The starting design was a nanobody that lay across several helices and loops of serine hydroxymethyltransferase from Fusobacterium, touching it with all three CDR loops and part of the framework.

Target sequence, possibly a single domain: MKWKNKDNGGDIMIKDLKAQAEKAINEVNFRYSRGMKFFLEDLMAVQVCLNETNYSSFKGYLSNKLQNEKIAVPTWINGKKGFMKKY

Starting nanobody: QVQLQESGGGLVQPGGSLRLSCAASGSTFPLLAMGWYRQVPGKERELVATISRIGFTDFADSARGRFTISRGNAKNTVYLQMNNLKPEDTAVYYCWSRESPDTPKLTWGQGTQVTVSS

Structure prediction before any mutation:
Amino acid sequence: MKWKNKDNGGDIMIKDLKAQAEKAINEVNFRYSRGMKFFLEDLMAVQVCLNETNYSSFKGYLSNKLQNEKIAVPTWINGKKGFMKKY
Amino acid sequence: QVQLQESGGGLVQPGGSLRLSCAASGSTFPLLAMGWYRQVPGKERELVATISRIGFTDFADSARGRFTISRGNAKNTVYLQMNNLKPEDTAVYYCWSRESPDTPKLTWGQGTQVTVSS
Repeated sequence: MKWKNKDNGGDIMIKDLKAQAEKAINEVNFRYSRGMKFFLEDLMAVQVCLNETNYSSFKGYLSNKLQNEKIAVPTWINGKKGFMKKY
Repeated sequence: QVQLQESGGGLVQPGGSLRLSCAASGSTFPLLAMGWYRQVPGKERELVATISRIGFTDFADSARGRFTISRGNAKNTVYLQMNNLKPEDTAVYYCWSRESPDTPKLTWGQGTQVTVSS
């Protein structure tokens, strides 16, 4: 993945939403241990999304995908909403 | 409100090394991912390195193998170790972070100049 960001390319997430979501899913599946807690914002694909307008929509998409694919469940981390990788 | 302060920039010869530091203040919550961007005047800003809250790292192709990134224990501090520096690494390096999962806003530092020249 190239790490270049353009001002007119702040839409990288919109243009490549599915690909970025797959990267985030793979990160959770292959780099996180069962029971590990994390925020969606910890994921590299989320961090490279510089378009603030699309940021929340992408997180919502990831949240649903993680739950629907039974990869992670919502949990609280120090009073903030996060996720826990399923056992 | 979180504030980021970079340090460690300077002039170095090609092949040399430099260690950048970024300290965050004003946060009562461990910051999420932190990282570094760089910008050459007249060019687009480039992501250089990212480290997750739990220590996973990623790098731009131009930095992979030459740079390492780490976080200080119990601190919202991030370090970028740059080895085998090349003239094309000359840029202003900016630390960035996300303050909280409740906001999409990125926090940026003021930048530190890195110049690689004979």

Residues are numbered sequentially along each chain, not by an antibody scheme. CDR1 sat against target Phe39, Glu41 and Gln47, CDR2 covered target Arg31, Tyr32, Asp42 and Met44, and CDR3 reached target Tyr55 and Lys80.

All structures and outcomes came from computation, and none was measured in the laboratory. Each design was made from, and compared with, the best one so far, called the reference.

## Design 1: L32I, F56Y, P101Q

Before these edits, binder Leu32 touched target Phe39 and Glu41, and Phe56 lay against target Arg31 and Tyr32. Pro101 met target Phe39 and Lys80, with a backbone hydrogen bond to Lys59. The model judged this design more likely to bind, and it became the reference.

In a shifted pose, Ile32 kept only Glu41. Tyr56 hydrogen-bonded to target Tyr32 and rested on Arg31, Asp42 and Met44. Gln101 touched target Phe39, Glu41 and Lys80 and hydrogen-bonded to the Lys81 backbone. The added hydroxyl and amide plausibly suited this polar surface, though no edit was tested alone.

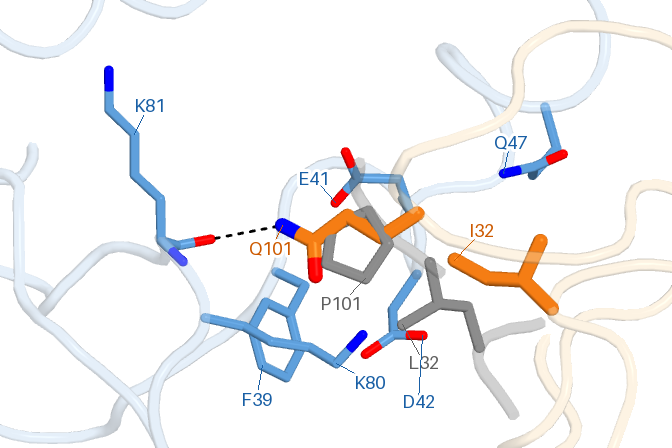
P101Q and L32I, with old side chains gray, new ones orange and target residues, including Phe39, Glu41 and Lys81, blue. Each close-up shows one of several predicted models, with close polar atoms joined by dashes; the discussion ignores those that don't recur across predictions.

## Design 2: T57A

Binder Thr57 in CDR2 only grazed target Met44. With alanine there, predicted binding became far less likely. Ala57 grazed Met44 too, but neighbouring Tyr56 lost its hydrogen bond to target Tyr32. The branched threonine may have helped hold Tyr56 in position.

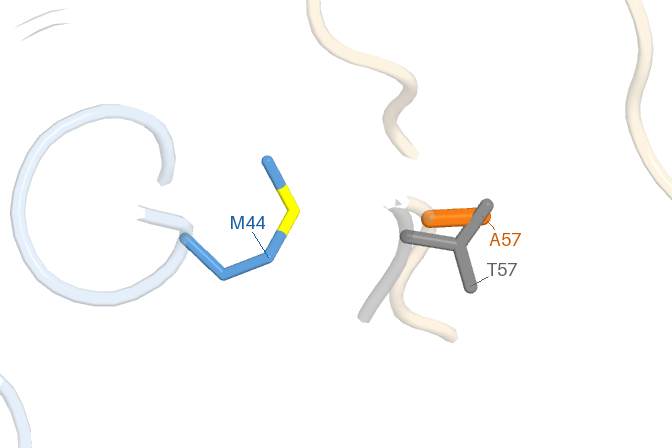
T57A beside target Met44.

## Design 3: P104L

This edit replaced a CDR3 proline that rested on target Glu52 and Tyr55. The design was much less likely to bind, by the model, and could not be placed reliably. Proline restricts the backbone, so leucine may have loosened a loop shape that fitted the target.

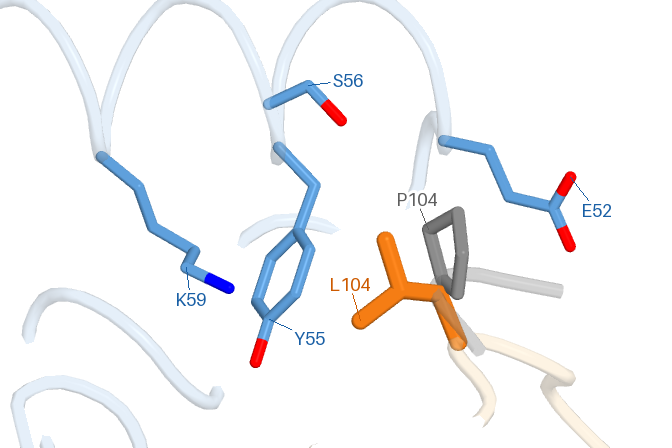
P104L near target Glu52 and Tyr55.

## Design 4: R53G, F59Y, W96F

Binder Arg53 formed a salt bridge with target Asp42, Phe59 had no lasting contact, and Trp96 leaned on target Leu50. The computed likelihood of binding fell sharply, and the pose was uncertain. Losing the charge pair or shrinking the aromatic ring could have been responsible, but the three effects could not be separated.

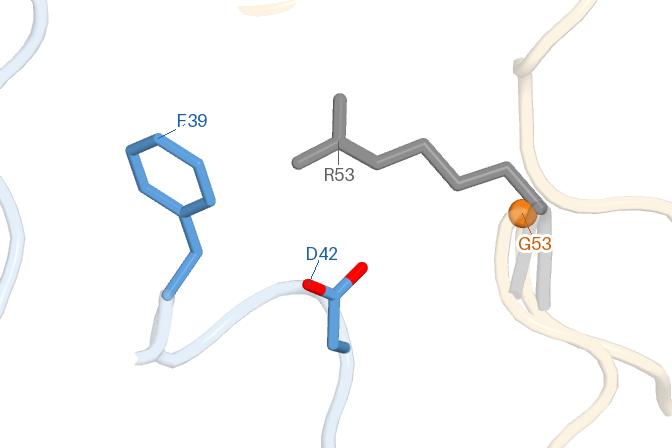
R53G overlaid on the reference pose, with target Phe39 and Asp42.

## Design 5: R98G

In CDR3, Arg98 hydrogen-bonded to target Gln47 and the Cys49 backbone while lying against Tyr55. The model found the glycine design far less likely to bind and gave it no dependable pose. Glycine offers neither arginine's reach nor its side-chain hydrogen-bond donors, which probably cost the loop an anchor.

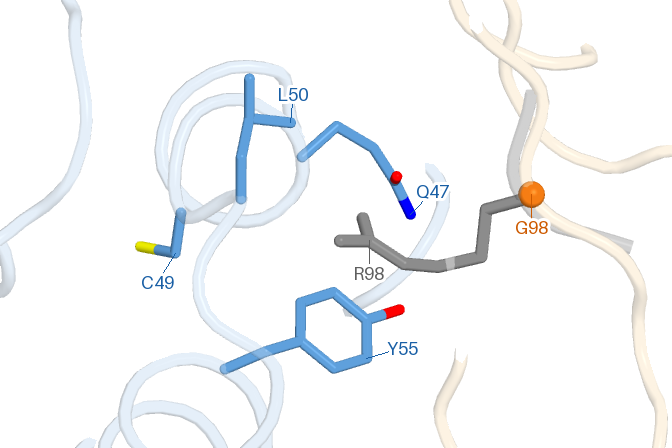
R98G overlaid on the reference pose, with target Gln47, Cys49 and Tyr55.

## Design 6: I51L, F59I, L106E

Binder Ile51 brushed target Met44, and Phe59 had no steady partner. Leu106 touched target Leu50 and made a backbone hydrogen bond to Glu52. Together the edits made binding much less likely in the model, leaving no trustworthy pose. A charge beside the nonpolar Leu50 was one possible cause, although the CDR2 edits may also have mattered.

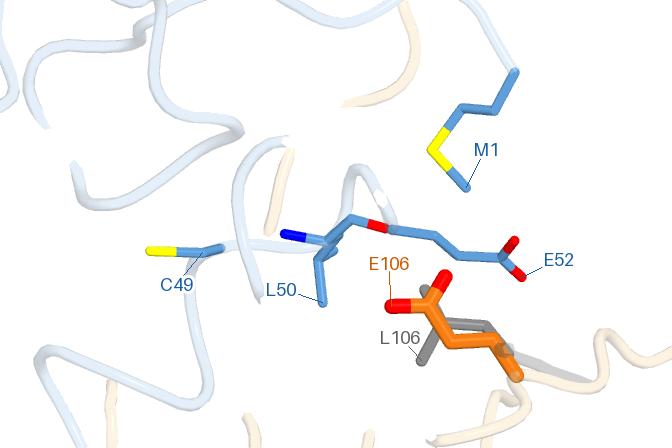
L106E overlaid on the reference pose, with target Leu50 and Glu52.

## Design 7: Y56F, T57S, R98W

Binder Tyr56 hydrogen-bonded to target Tyr32, Thr57 skimmed target Met44, and Arg98 engaged target Gln47, Cys49 and Tyr55. This design was predicted to be far less likely to bind, and its placement was unclear. Phenylalanine lacks the hydroxyl and tryptophan cannot reproduce arginine's bonding, but the blame could not be assigned to one edit.

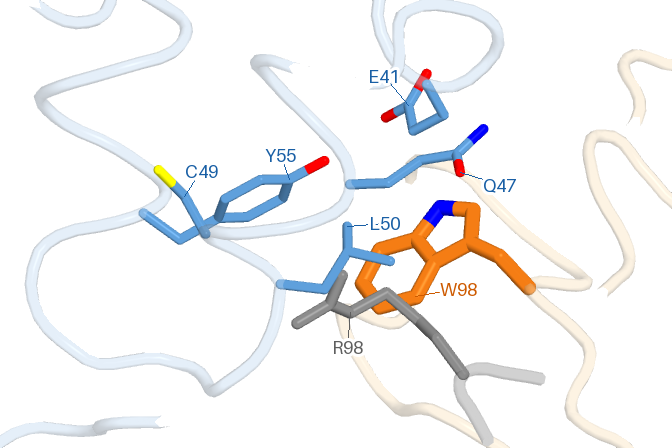
R98W among target Gln47, Cys49 and Tyr55.

## Design 8: I54S

Binder Ile54 sat against target Asp42. Serine left the nanobody less likely to bind, by the model. Ser54 gained a hydrogen bond to target Arg31, while Tyr56 lost its bond to target Tyr32. The new bond apparently did not repay that loss and the missing nonpolar bulk.

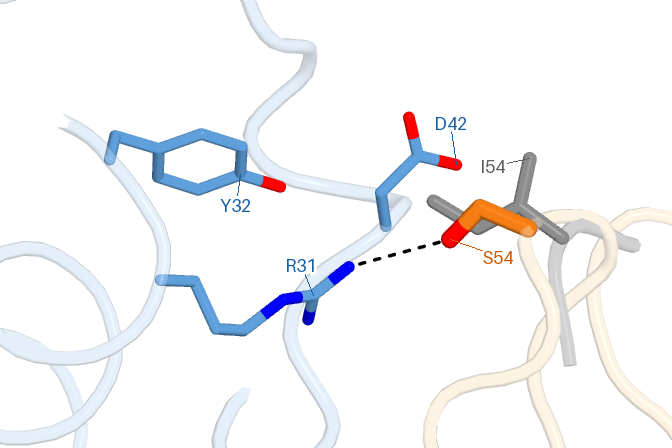
I54S with target Arg31, Tyr32 and Asp42.

## Design 9: D102L

Asp102 in CDR3 made only glancing contact with target Lys80. The model rated binding much less likely with leucine and settled on no clear pose. So faint a contact did not explain the drop, though attraction to the lysine or an effect on loop shape might have contributed.

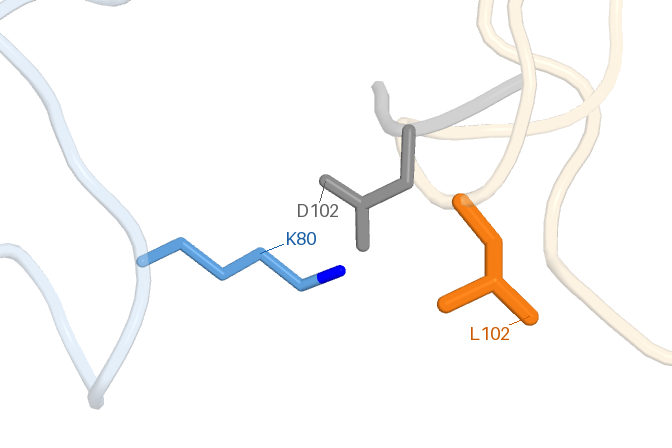
D102L overlaid on the reference pose, with target Lys80.

## Design 10: L106D

Binder Leu106, which met target Leu50 and bonded through its backbone to Glu52, was now edited alone. Binding became far less likely in the prediction, with no reliable pose. A short, charged aspartate is costly to remove from water and probably made a poor partner for the target leucine.

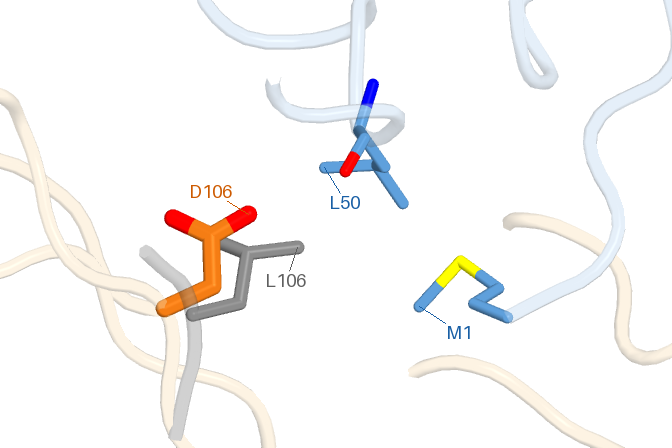
L106D overlaid on the reference pose, with target Met1 and Leu50.

## Design 11: R53N

Asparagine replaced binder Arg53, the salt-bridge partner of target Asp42. By the model, the result was far less likely to bind, and its position was unresolved. A shorter, neutral amide cannot form that charge pair, which suggested that the bridge mattered.

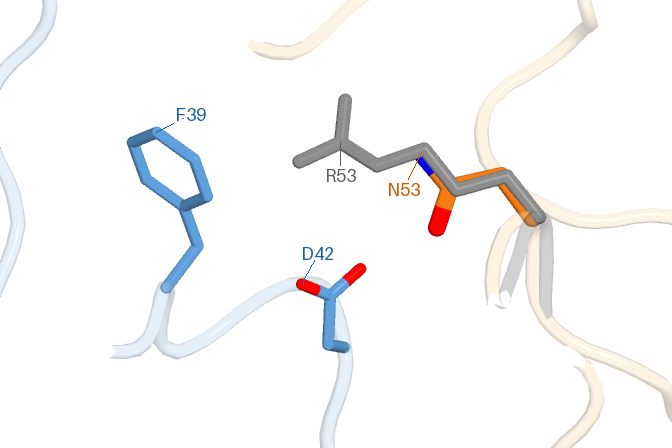
R53N overlaid on the reference pose, with target Phe39 and Asp42.

## Design 12: T50L

Thr50 in CDR2 touched target Met44. With leucine, the design was more likely to bind, by the model, and became the reference. Binder Leu50 kept Met44 and also reached target Gln47 and Val48. The longer nonpolar side chain seemed to fill space over a largely hydrophobic patch.

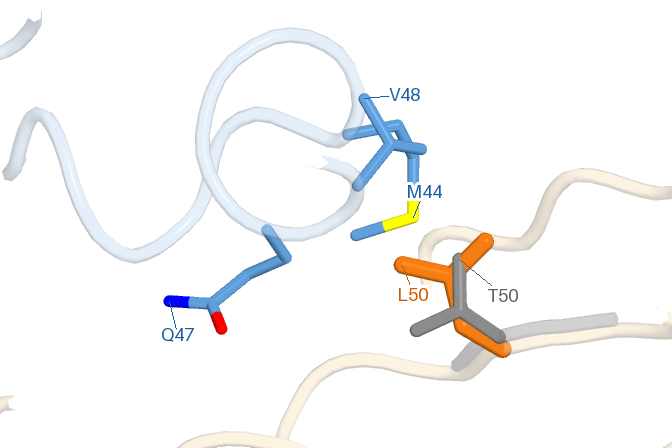
T50L against target Met44, Gln47 and Val48.

## Design 13: R53I, I54K, Y56F

Binder Arg53 paired with target Asp42, Ile54 rested on the same residue, and Tyr56 hydrogen-bonded to target Tyr32. The edits lowered the predicted likelihood of binding.

Ile53 found no stable contact, but Lys54 took over the salt bridge. Phe56 kept target Arg31 and Met44 while losing Tyr32 and Asp42. Relocating the charge may have softened the loss of Arg53 without making up for everything removed.

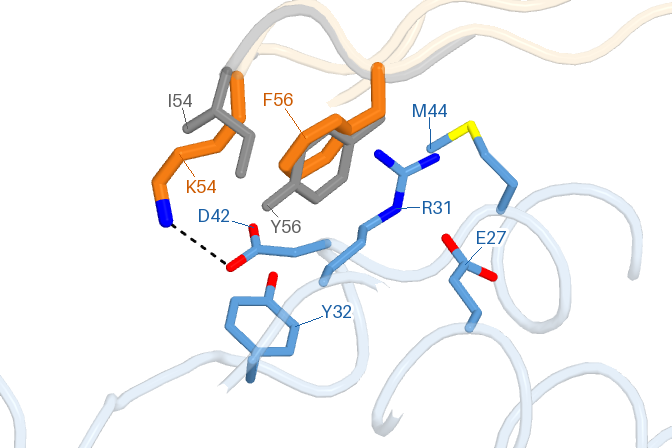
Y56F and I54K with target Arg31, Tyr32, Asp42 and Met44.

## Design 14: I32L, I54V, L106I

Binder Ile32, Ile54 and Leu106 touched target Glu41, Asp42 and Leu50, respectively. The model made this design more likely to bind, and it was carried forward as the reference.

Each new side chain kept that partner. Binder Arg98 gained packing and a backbone hydrogen bond at target Gln47, while binder positions 106 and 101 lost their hydrogen bonds to target Glu52 and Lys81. These conservative edits may have seated Arg98 better, but none could be credited individually.

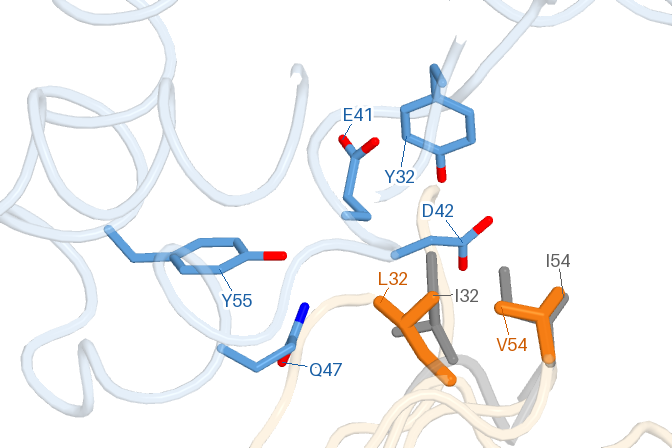
I32L and I54V with target Glu41, Asp42 and Gln47.

## Design 15: R98Y

Binder Arg98 now bonded to the backbones of target Gln47 and Cys49 and to the Gln47 side chain, and still touched Tyr55. Tyrosine made modelled binding far less likely, and no firm pose emerged. Its single hydroxyl presumably could not serve several acceptors as arginine had.

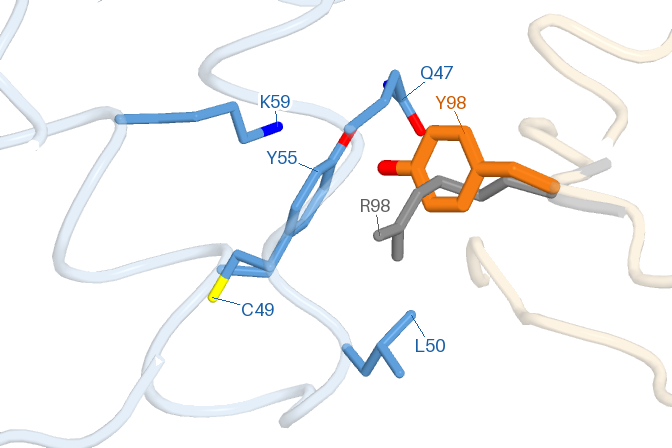
R98Y overlaid on the reference pose, with target Gln47, Cys49 and Tyr55.

## Design 16: R98I

The same arginine, held among target Gln47, Cys49 and Tyr55, was changed to isoleucine. The design was much less likely to bind according to the model, which could not position it with confidence. Nonpolar bulk appeared to be no substitute for the hydrogen bonds.

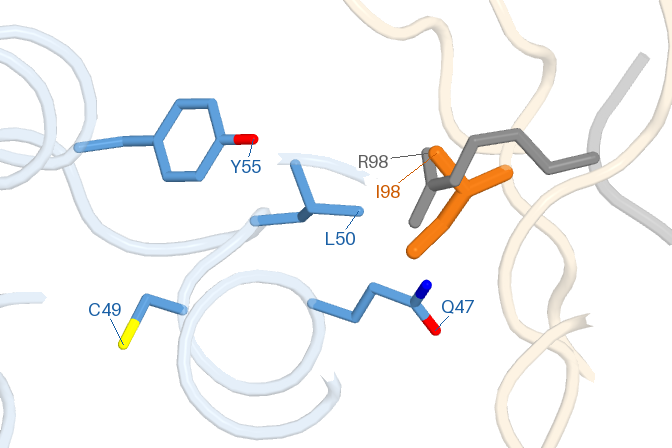
R98I near target Gln47, Cys49 and Tyr55.

## Design 17: L50H

In the reference, binder Leu50 lay against target Gln47 and Val48. Histidine sharply reduced the computed likelihood of binding. His50 touched target Met44 and Val48 and hydrogen-bonded to Gln47, as did the backbone of binder Leu32. However, Val54 lost target Asp42 and Tyr56 lost target Tyr32. The rigid, polar ring may have displaced the rest of CDR2.

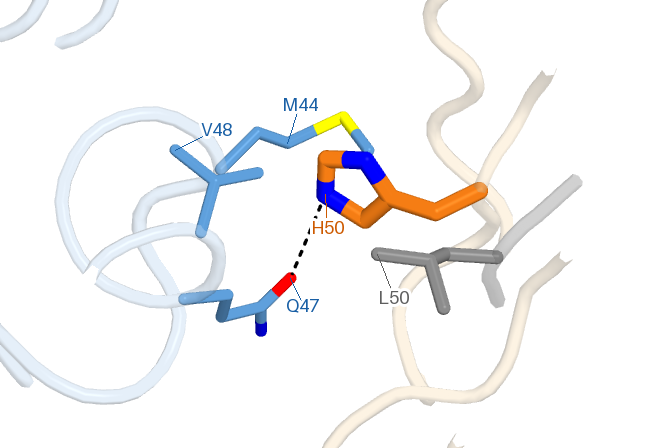
L50H against target Met44, Gln47 and Val48.

## What the predictions favored

The best overall was design 14, which the model found far more likely to bind than the start, with a confidently predicted interface. It carried T50L, I54V, F56Y, P101Q and L106I, with position 32 back at leucine.

Final sequence: QVQLQESGGGLVQPGGSLRLSCAASGSTFPLLAMGWYRQVPGKERELVALISRVGYTDFADSARGRFTISRGNAKNTVYLQMNNLKPEDTAVYYCWSRESQDTPKITWGQGTQVTVSS

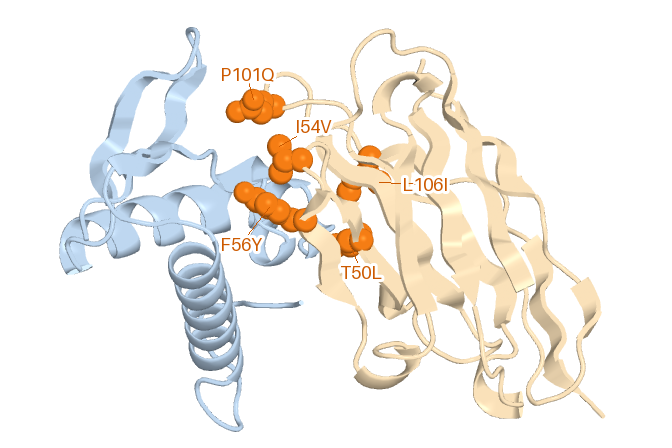
The final complex, with the target pale blue, the binder pale orange and side chains that differ from the start as orange spheres.

The predictions favored two arginines on the binder: Arg53 to pair with target Asp42, and Arg98 to donate hydrogen bonds to target Gln47 and Cys49. They also favored Tyr56, whose bond to target Tyr32 vanished in several poorer designs. Aliphatic side chains suited binder position 50 over target Val48, position 54 beside target Asp42, and position 106 against target Leu50. Binder Gln101 ended up hydrogen-bonded to target Glu41, though its own contribution was never isolated.

The predictions argued against replacing either arginine, putting an acid at 106, or trading packing at 50 or 54 for a new hydrogen bond. They also favored keeping binder Thr57, Pro104 and Asp102, the last of which formed a salt bridge with target Lys80 in the final design. Their contacts had looked modest, yet a single edit at each made predicted binding far less likely.